Researcher: The surface our nanobody covers is a mostly helical patch, with hydrophobic side chains flanked by basic ones, on a ribosomal L7Ae/L30e/S12e/Gadd45 family protein from Staphylococcus auricularis.

The target sequence, possibly just one domain, is MMDTKIQNFLGLAMRARKVKSGESVILTDIKKQRIKLVIVAEDAAENTQKLMRNKCASYRIPIRIYGTRDALGQALGKAEAVNIGLTDQGFATKLMSMIDEYRKE

The starting binder is QVQLQESGGGLVQAGGSLRLSCAASGSIGGLHIWTWYRQAPGKQREWVATMLSSGMKFYASSVEGRFTLSRDNAKNTVYLQMNSLKPEDTAVYYCNLLIGTSEYWGQGTQVTVSS

The two are predicted to dock like this:
């Protein structure tokens, strides 16, 4: 389901401590300008997607709807993940590039 | 206990090349991740490139196509070949090694690219 290169990159970002997960943590850190990219699972509830889109728009944080909760969870070594925030600009820029390139296929 | 030593930094004109080395002393058993970061004066440290123990490599967009990672497992050494250098590549370059949950940093090597 999720591209293998992207999955490995998310795992790298997690091990490098550049990833936050969990709605409350991400919302708090968005306000503090600590989040550089938000990923929301494709199978997240519509209200969750709307909340994150609205918050990211207000703080001018890029957002992507990508991956299922199971695939995101596996990349992070968790059972599932619905909301992920990258805290490093370099990792965020690279991840967006890979996601956007994958989708243009 | 692992210690990292960077080398290969220096002064070079724009368009030039340098090869950085990072040698680890001690054992690097199991899964490990080599990462290069850099920090210019007055700026935050930024990610440059990473090699996973599988050999899979990732590069920051600002350096992709110009910088190349390689390694010599017998010497516990990772290399960063930097080509087509630009003044904005000027920074102290730091080697980072992650083994399990343990993180090790080198002391850095200065790279200066003159225009």
């Amino acid at each position: 389901m999720m591209d293998t290169k992207i999955q490995n990159f998310l795992g790298l970002a997690m091990r490098a401590r550049k990833v936050k997960s969990g709605e409350s943590v991400i919302l708090t850190d968005i306000k503090k300008q600590r989040i550089k990219l938000v990923i929301v699972a494709e199978d997240a509830a519509e209200n969750t997607q709307k909340l994150m889109r609205n918050k990211c728009a207000s703080y001018r944080i890029p957002i992507r709807i990508y991956g299922t909760r199971d695939a995101l969870g596996q990349a992070l070594g968790k059972a599932e993940a619905v909301n992920i925030g990258l805290t490093d600009q370099g990792f965020a820029t690279k991840l967006m590039s890979m996601i956007d390139e994958y989708r243009k296929e | 206990q692992v210690q990292l030593q960077e080398s290969g930094g220096g002064l070079v004109q724009a368009g030039g090349s340098l090869r950085l080395s990072c040698a680890a002393s001690g054992s690097i058993g199991g899964l490990h991740i080599w990462t290069w970061y850099r920090q210019a004066p007055g700026k935050q440290r930024e990610w440059v490139a990473t090699m996973l123990s599988s050999g899979m490599k990732f590069y920051a967009s600002s350096v992709e196509g110009r910088f190349t990672l390689s390694r010599d497992n017998a010497k516990n050494t990772v290399y960063l070949q930097m080509n087509s250098l630009k003044p904005e590549d000027t920074a102290v370059y730091y080697c980072n090694l992650l083994i399990g949950t343990s993180e090790y940093w080198g002391q850095g090597t200065q790279v200066t690219v003159s225009s």

How do they meet?

Modeller: All structures and changes in binding here are computed, not measured. Numbering is sequential along each chain, with no antibody scheme. The binder's I33, T50, L52 and F58 gather around the target's L12, while its framework W47 lies against the target's F9, G90, F91 and K94. That lysine also forms a salt bridge with the binder's E64 and a backbone hydrogen bond with its Y59. Each variant is compared with the parent sequence, meaning the best design so far.

Researcher: What happens with S54E and T101D?

Modeller: Predicted binding is essentially unchanged, so neither mutation is kept. Position 54 in CDR2 makes no lasting contact as serine or glutamate. In CDR3, T101 only grazes the target's R17, whereas D101 forms a backbone hydrogen bond with it, to no evident benefit.

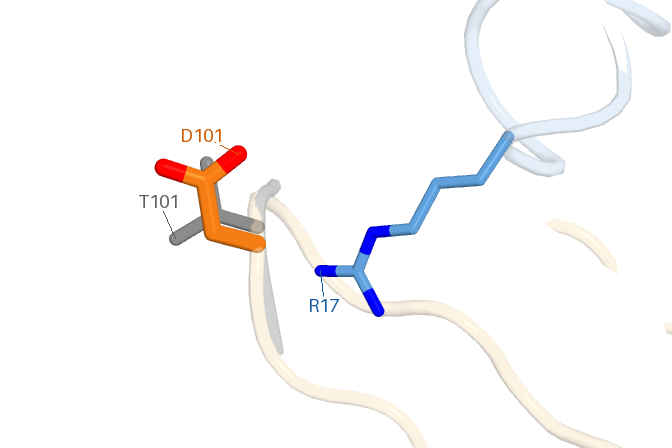
T101D beside the target's R17, with the old side chain gray, the new one orange and target residues blue. In every panel, a dashed line is a polar contact in that particular model; the text goes by what most predictions agree on, which may be fewer bonds.

Researcher: What about I33F with F58P?

Modeller: That variant is predicted to bind far worse, and has no reliable placement on the target. In the parent, I33 in CDR1 meets the target's L12 and R15, and F58 in CDR2 spans its K5, N8, F9, L12 and M98. A ring at 33 could crowd the interface and proline could distort the backbone, but their effects can't be separated.

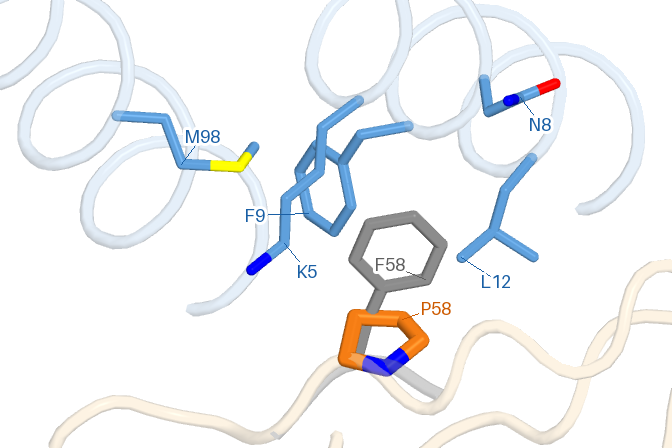
F58P overlaid on the parent's pose, with target residues K5, N8, F9, L12 and M98.

Researcher: And T50F with F58I?

Modeller: Predicted binding is much weaker, and the pose is uncertain. The binder's small T50, in CDR2, rests against the target's L12, where phenylalanine may not fit. Isoleucine also reshapes the broad contact at 58, so either mutation could be responsible.

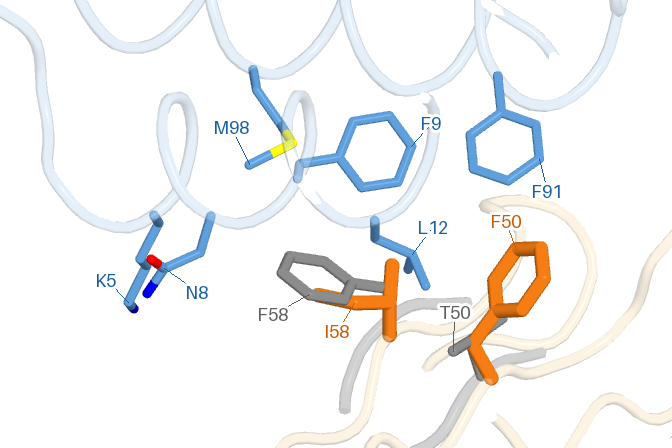
T50F and F58I with the target's K5, N8, F9, L12, F91 and M98.

Researcher: How does T50I with L52R fare?

Modeller: It is predicted to bind far worse, with no dependable pose. Both original CDR2 residues touch the target's L12. Arginine would bring positive charge to a hydrophobic spot on an already basic surface, a plausible problem, though the isoleucine may contribute too.

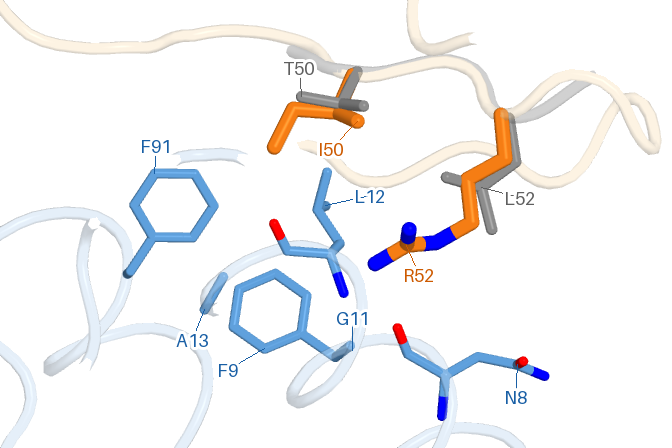
T50I and L52R overlaid on the parent's pose, near the target's N8, F9, L12 and F91.

Researcher: What does M56L do?

Modeller: It makes predicted binding much weaker, and leaves the binder's placement in doubt. M56 in CDR2 lies against the target's N8. Branched leucine may be unable to follow the path of flexible methionine, but that modest contact hardly explains so large a loss.

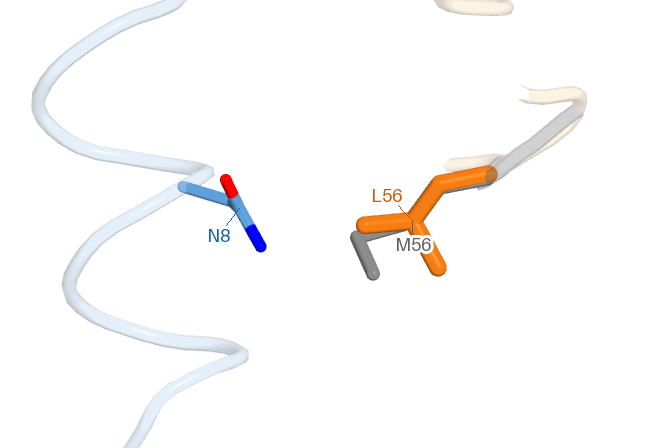
M56L overlaid on the parent's pose, beside the target's N8.

Researcher: Suppose we combine L52A and L98S.

Modeller: The pair is predicted to bind worse. Where L52 sits firmly against the target's L12, alanine just brushes L12 and R15. In CDR3, the binder's L98 rests on the target's R15, while serine instead hydrogen-bonds to R17. The new bond apparently doesn't repay the lost nonpolar contact, though each mutation's share is unknown.

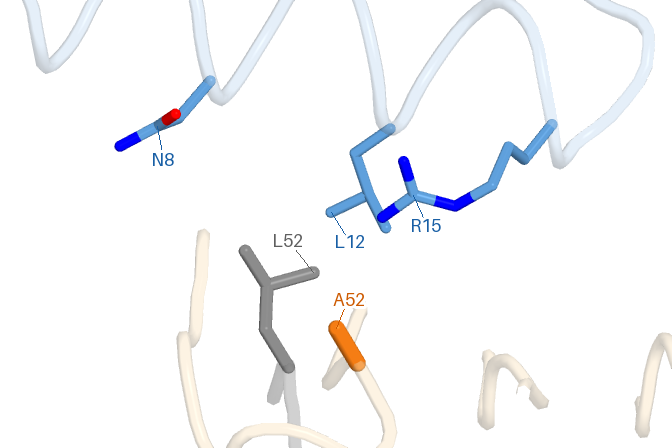
L52A with the target's N8, L12 and R15.

Researcher: What about F58L?

Modeller: Predicted binding is far weaker, and no trustworthy pose emerges. Leucine keeps the hydrophobic character but lacks the flat ring that reaches from the target's K5 to its M98. Being nonpolar is evidently not enough at this position.

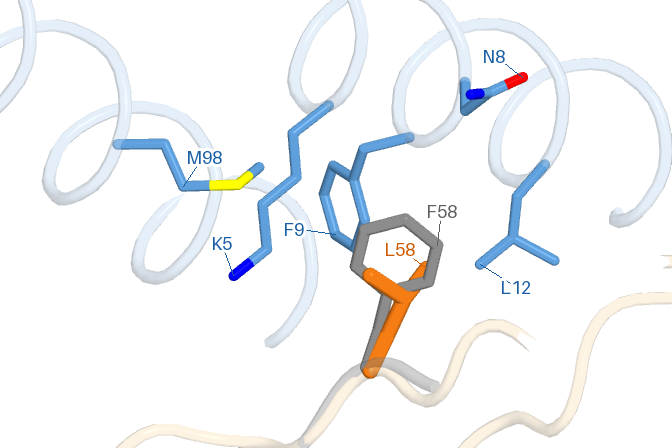
F58L overlaid on the parent's pose, with the target's K5, N8, F9, L12 and M98.

Researcher: And I33V together with L52F?

Modeller: This variant is predicted to bind much worse, with its pose unresolved. Both parent residues touch the target's L12, and I33 also reaches R15. One side chain shrinks while the other grows, so either a gap or crowding could be the cause.

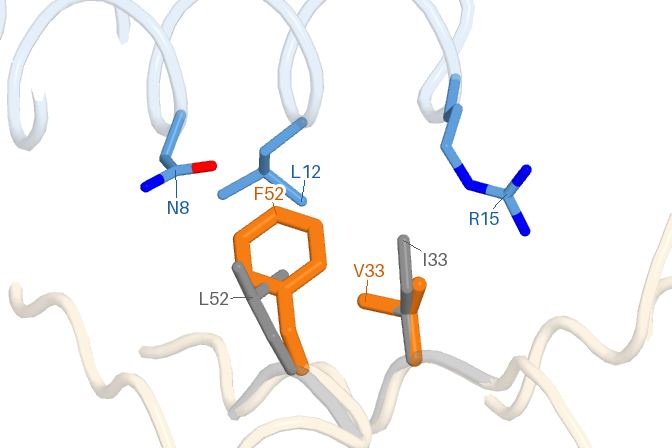
I33V and L52F overlaid on the parent's pose, near the target's N8, L12 and R15.

Researcher: What does T50I do alone?

Modeller: It is predicted to bind worse. Isoleucine keeps threonine's contact with the target's L12 and adds F91, but the binder's F58 loses the target's N8, and its L98 loses R15. A local gain seems to disturb the fit elsewhere. The loss is milder than with L52R included, which suggests the arginine adds harm of its own.

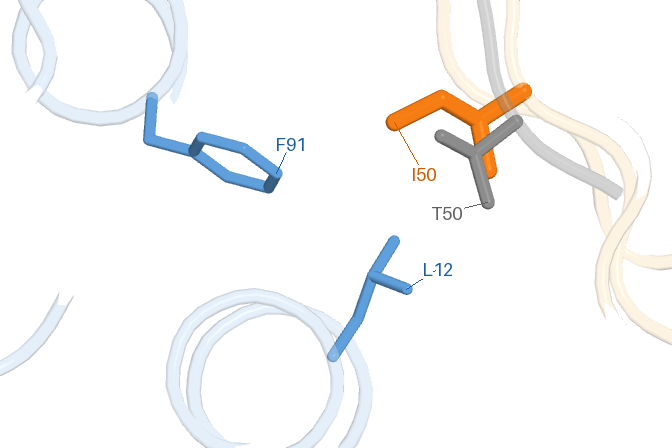
T50I with the target's L12 and F91.

Researcher: How about I33V with T101D?

Modeller: Predicted binding is stronger, and this becomes the parent sequence. V33 touches the target's L12 and R15 more lightly than isoleucine does, and D101 has no lasting contact, where threonine grazes R17. The gains lie elsewhere: the binder's L52 reaches the target's N8, and its G100 makes a backbone hydrogen bond to R15. A smaller residue at 33 may let the loops settle, and added negative charge may suit the basic surface. T101D brings no gain alongside S54E, but neither mutation is tested alone.

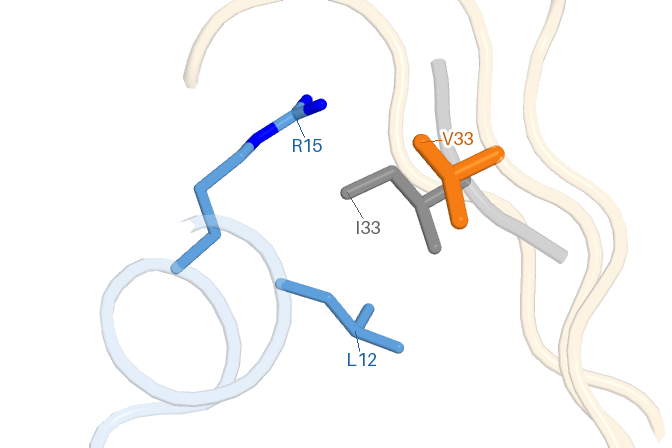
I33V with the target's L12 and R15.

Researcher: On that parent, what does G100V do?

Modeller: The variant is predicted to bind worse. The backbone hydrogen bond to the target's R15 disappears, and valine makes no lasting contact in exchange. Glycine probably allows a CDR3 shape that a branched residue resists.

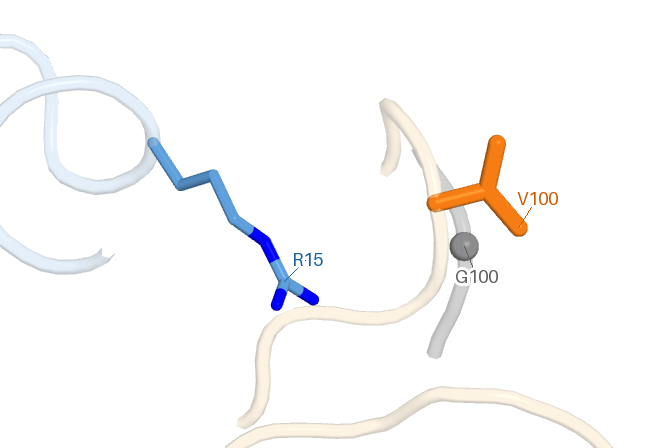
G100V beside the target's R15.

Researcher: And G100P?

Modeller: Predicted binding is far weaker, without a credible pose. Proline restricts the backbone and has no amide hydrogen to donate, and either feature could disrupt the bond to the target's R15. Both substitutions point to a need for glycine's freedom.

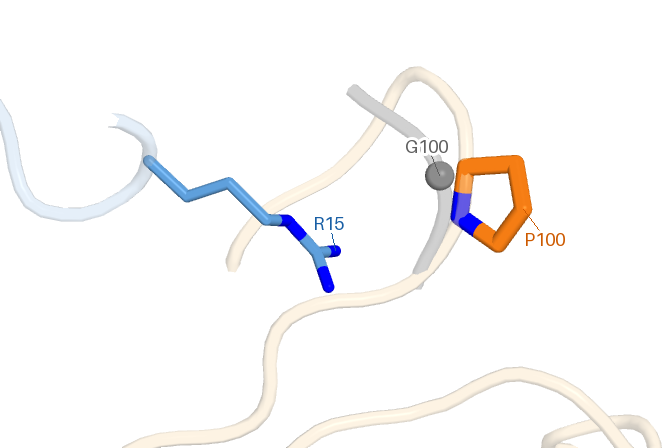
G100P overlaid on the parent's pose, beside the target's R15.

Researcher: What about T50V?

Modeller: It is predicted to bind much worse, and its placement is uncertain. Valine is about the size of the threonine that touches the target's L12, so bulk is a poor explanation. Every replacement tried at 50 removes the hydroxyl, which may matter, although the contacts show no role for it.

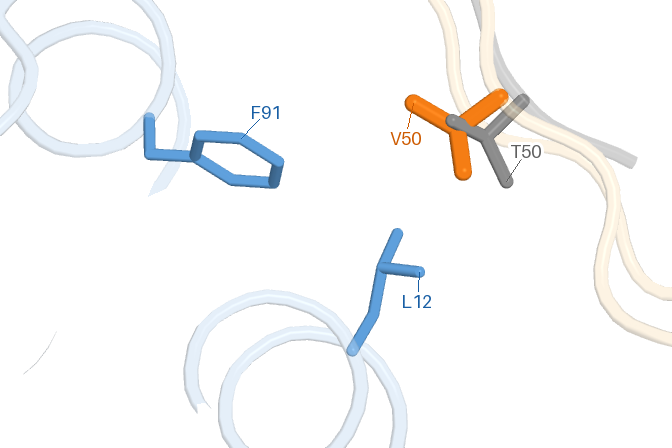
T50V with the target's L12 and F91.

Researcher: How does F58I do by itself?

Modeller: Predicted binding is weaker. In this parent, F58 touches the target's K5, N8, F9 and M98, while isoleucine meets F9, L12 and K94, and the pose shifts. The binder's V33 gains A16, its Y37 hydrogen-bonds to K18, and its L52 trades N8 for L12. However, the binder's W47 loses the target's F9 and K94, and that may outweigh the gains.

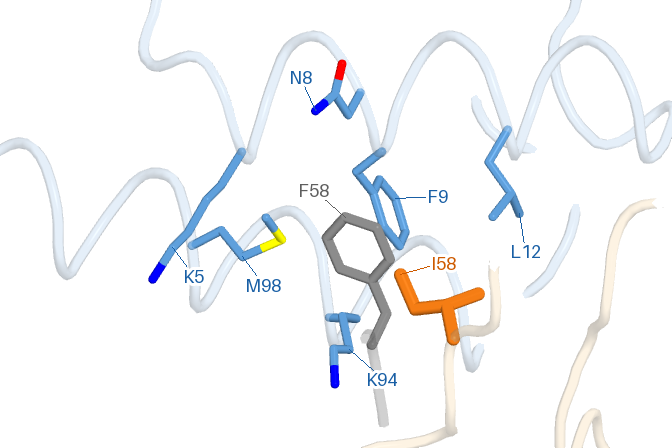
F58I with the target's K5, N8, F9, L12, K94 and M98.

Researcher: What happens with L31D?

Modeller: It is predicted to bind better, and is carried into the parent sequence. L31 in CDR1 has no lasting contact with the target, whereas aspartate forms a salt bridge with the target's R15. The likely benefit is a new charge pair that costs no existing contact.

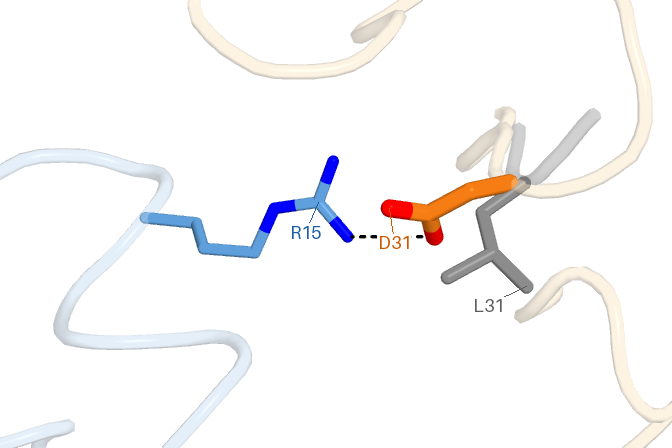
L31D beside the target's R15.

Researcher: And F58D?

Modeller: Predicted binding is stronger, so the parent takes this mutation too. Aspartate gives up the ring's contacts with the target's K5, N8 and M98, keeps F9, and forms a salt bridge with K94. The binder's V33 settles against R15 and A16, and its framework Y37 hydrogen-bonds to K18. Meanwhile its W47 loses K94, its L52 loses N8, and its L98 loses R15. The charge pair plausibly supplies what leucine and isoleucine cannot, though the variants have different parents. The Y37 bond also appears with F58I, so it isn't sufficient alone.

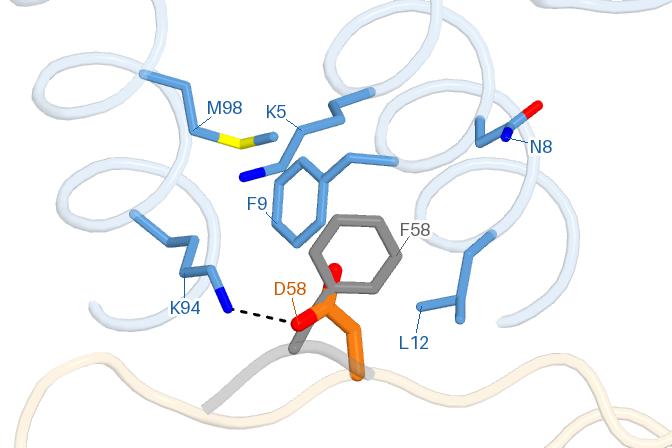
F58D with the target's K5, N8, F9, L12, K94 and M98.

Researcher: What does D58E do?

Modeller: It is predicted to bind about as well, and the parent keeps aspartate. Glutamate preserves the contact with the target's F9 and the salt bridge to K94, and also reaches L12. Charge seems to matter more here than the exact length.

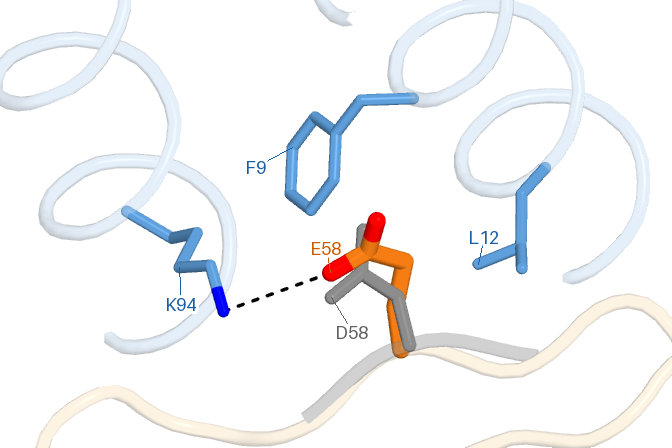
D58E with the target's F9, L12 and K94.

Researcher: Which design is best overall?

Modeller: The one carrying L31D, I33V, F58D and T101D. It is predicted to bind far better than the starting design, and its modelled interface is reliable.

Its sequence is QVQLQESGGGLVQAGGSLRLSCAASGSIGGDHVWTWYRQAPGKQREWVATMLSSGMKDYASSVEGRFTLSRDNAKNTVYLQMNSLKPEDTAVYYCNLLIGDSEYWGQGTQVTVSS

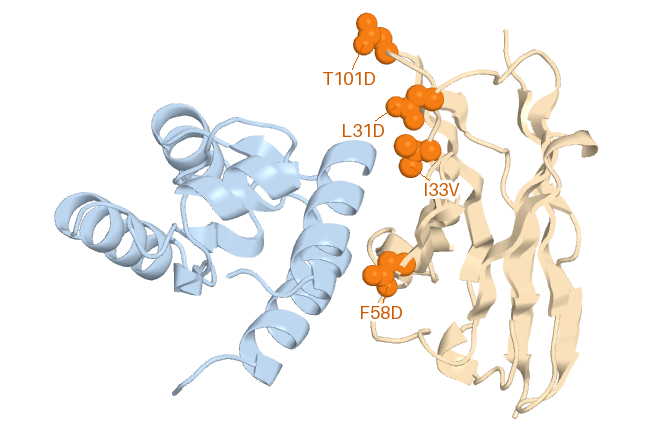
The final complex, with the target pale blue, the binder pale orange and the side chains that differ from the start as orange spheres.

Researcher: So what does this target want from a binder?

Modeller: The predictions favor a closely fitted, largely nonpolar center with acidic residues around it. In the center, the binder's W47 covers the target's F9, G90 and F91, its T50 and L52 meet L12, and its M56 meets N8. Its small V33 fits against R15 and A16, and its L98 against A16 and R17.

Around that, they favor aspartate at binder position 31 for the target's R15, and aspartate or glutamate at 58 for K94, which the binder's Y59 and E64 also hold. The binder's Y37 hydrogen-bonds to K18, and glycine is preferred at 100, where the backbone now bonds to R17. Acids seem most useful where they form a salt bridge, since S54E with T101D leaves predicted binding unchanged.

The predictions argue against nonpolar replacements for the binder's T50, leucine at 56, leucine or isoleucine at 58, and valine or proline at 100. Replacing L52 also looks risky, though that evidence comes only from paired mutations. On this surface, even a chemically conservative swap can carry a large predicted cost.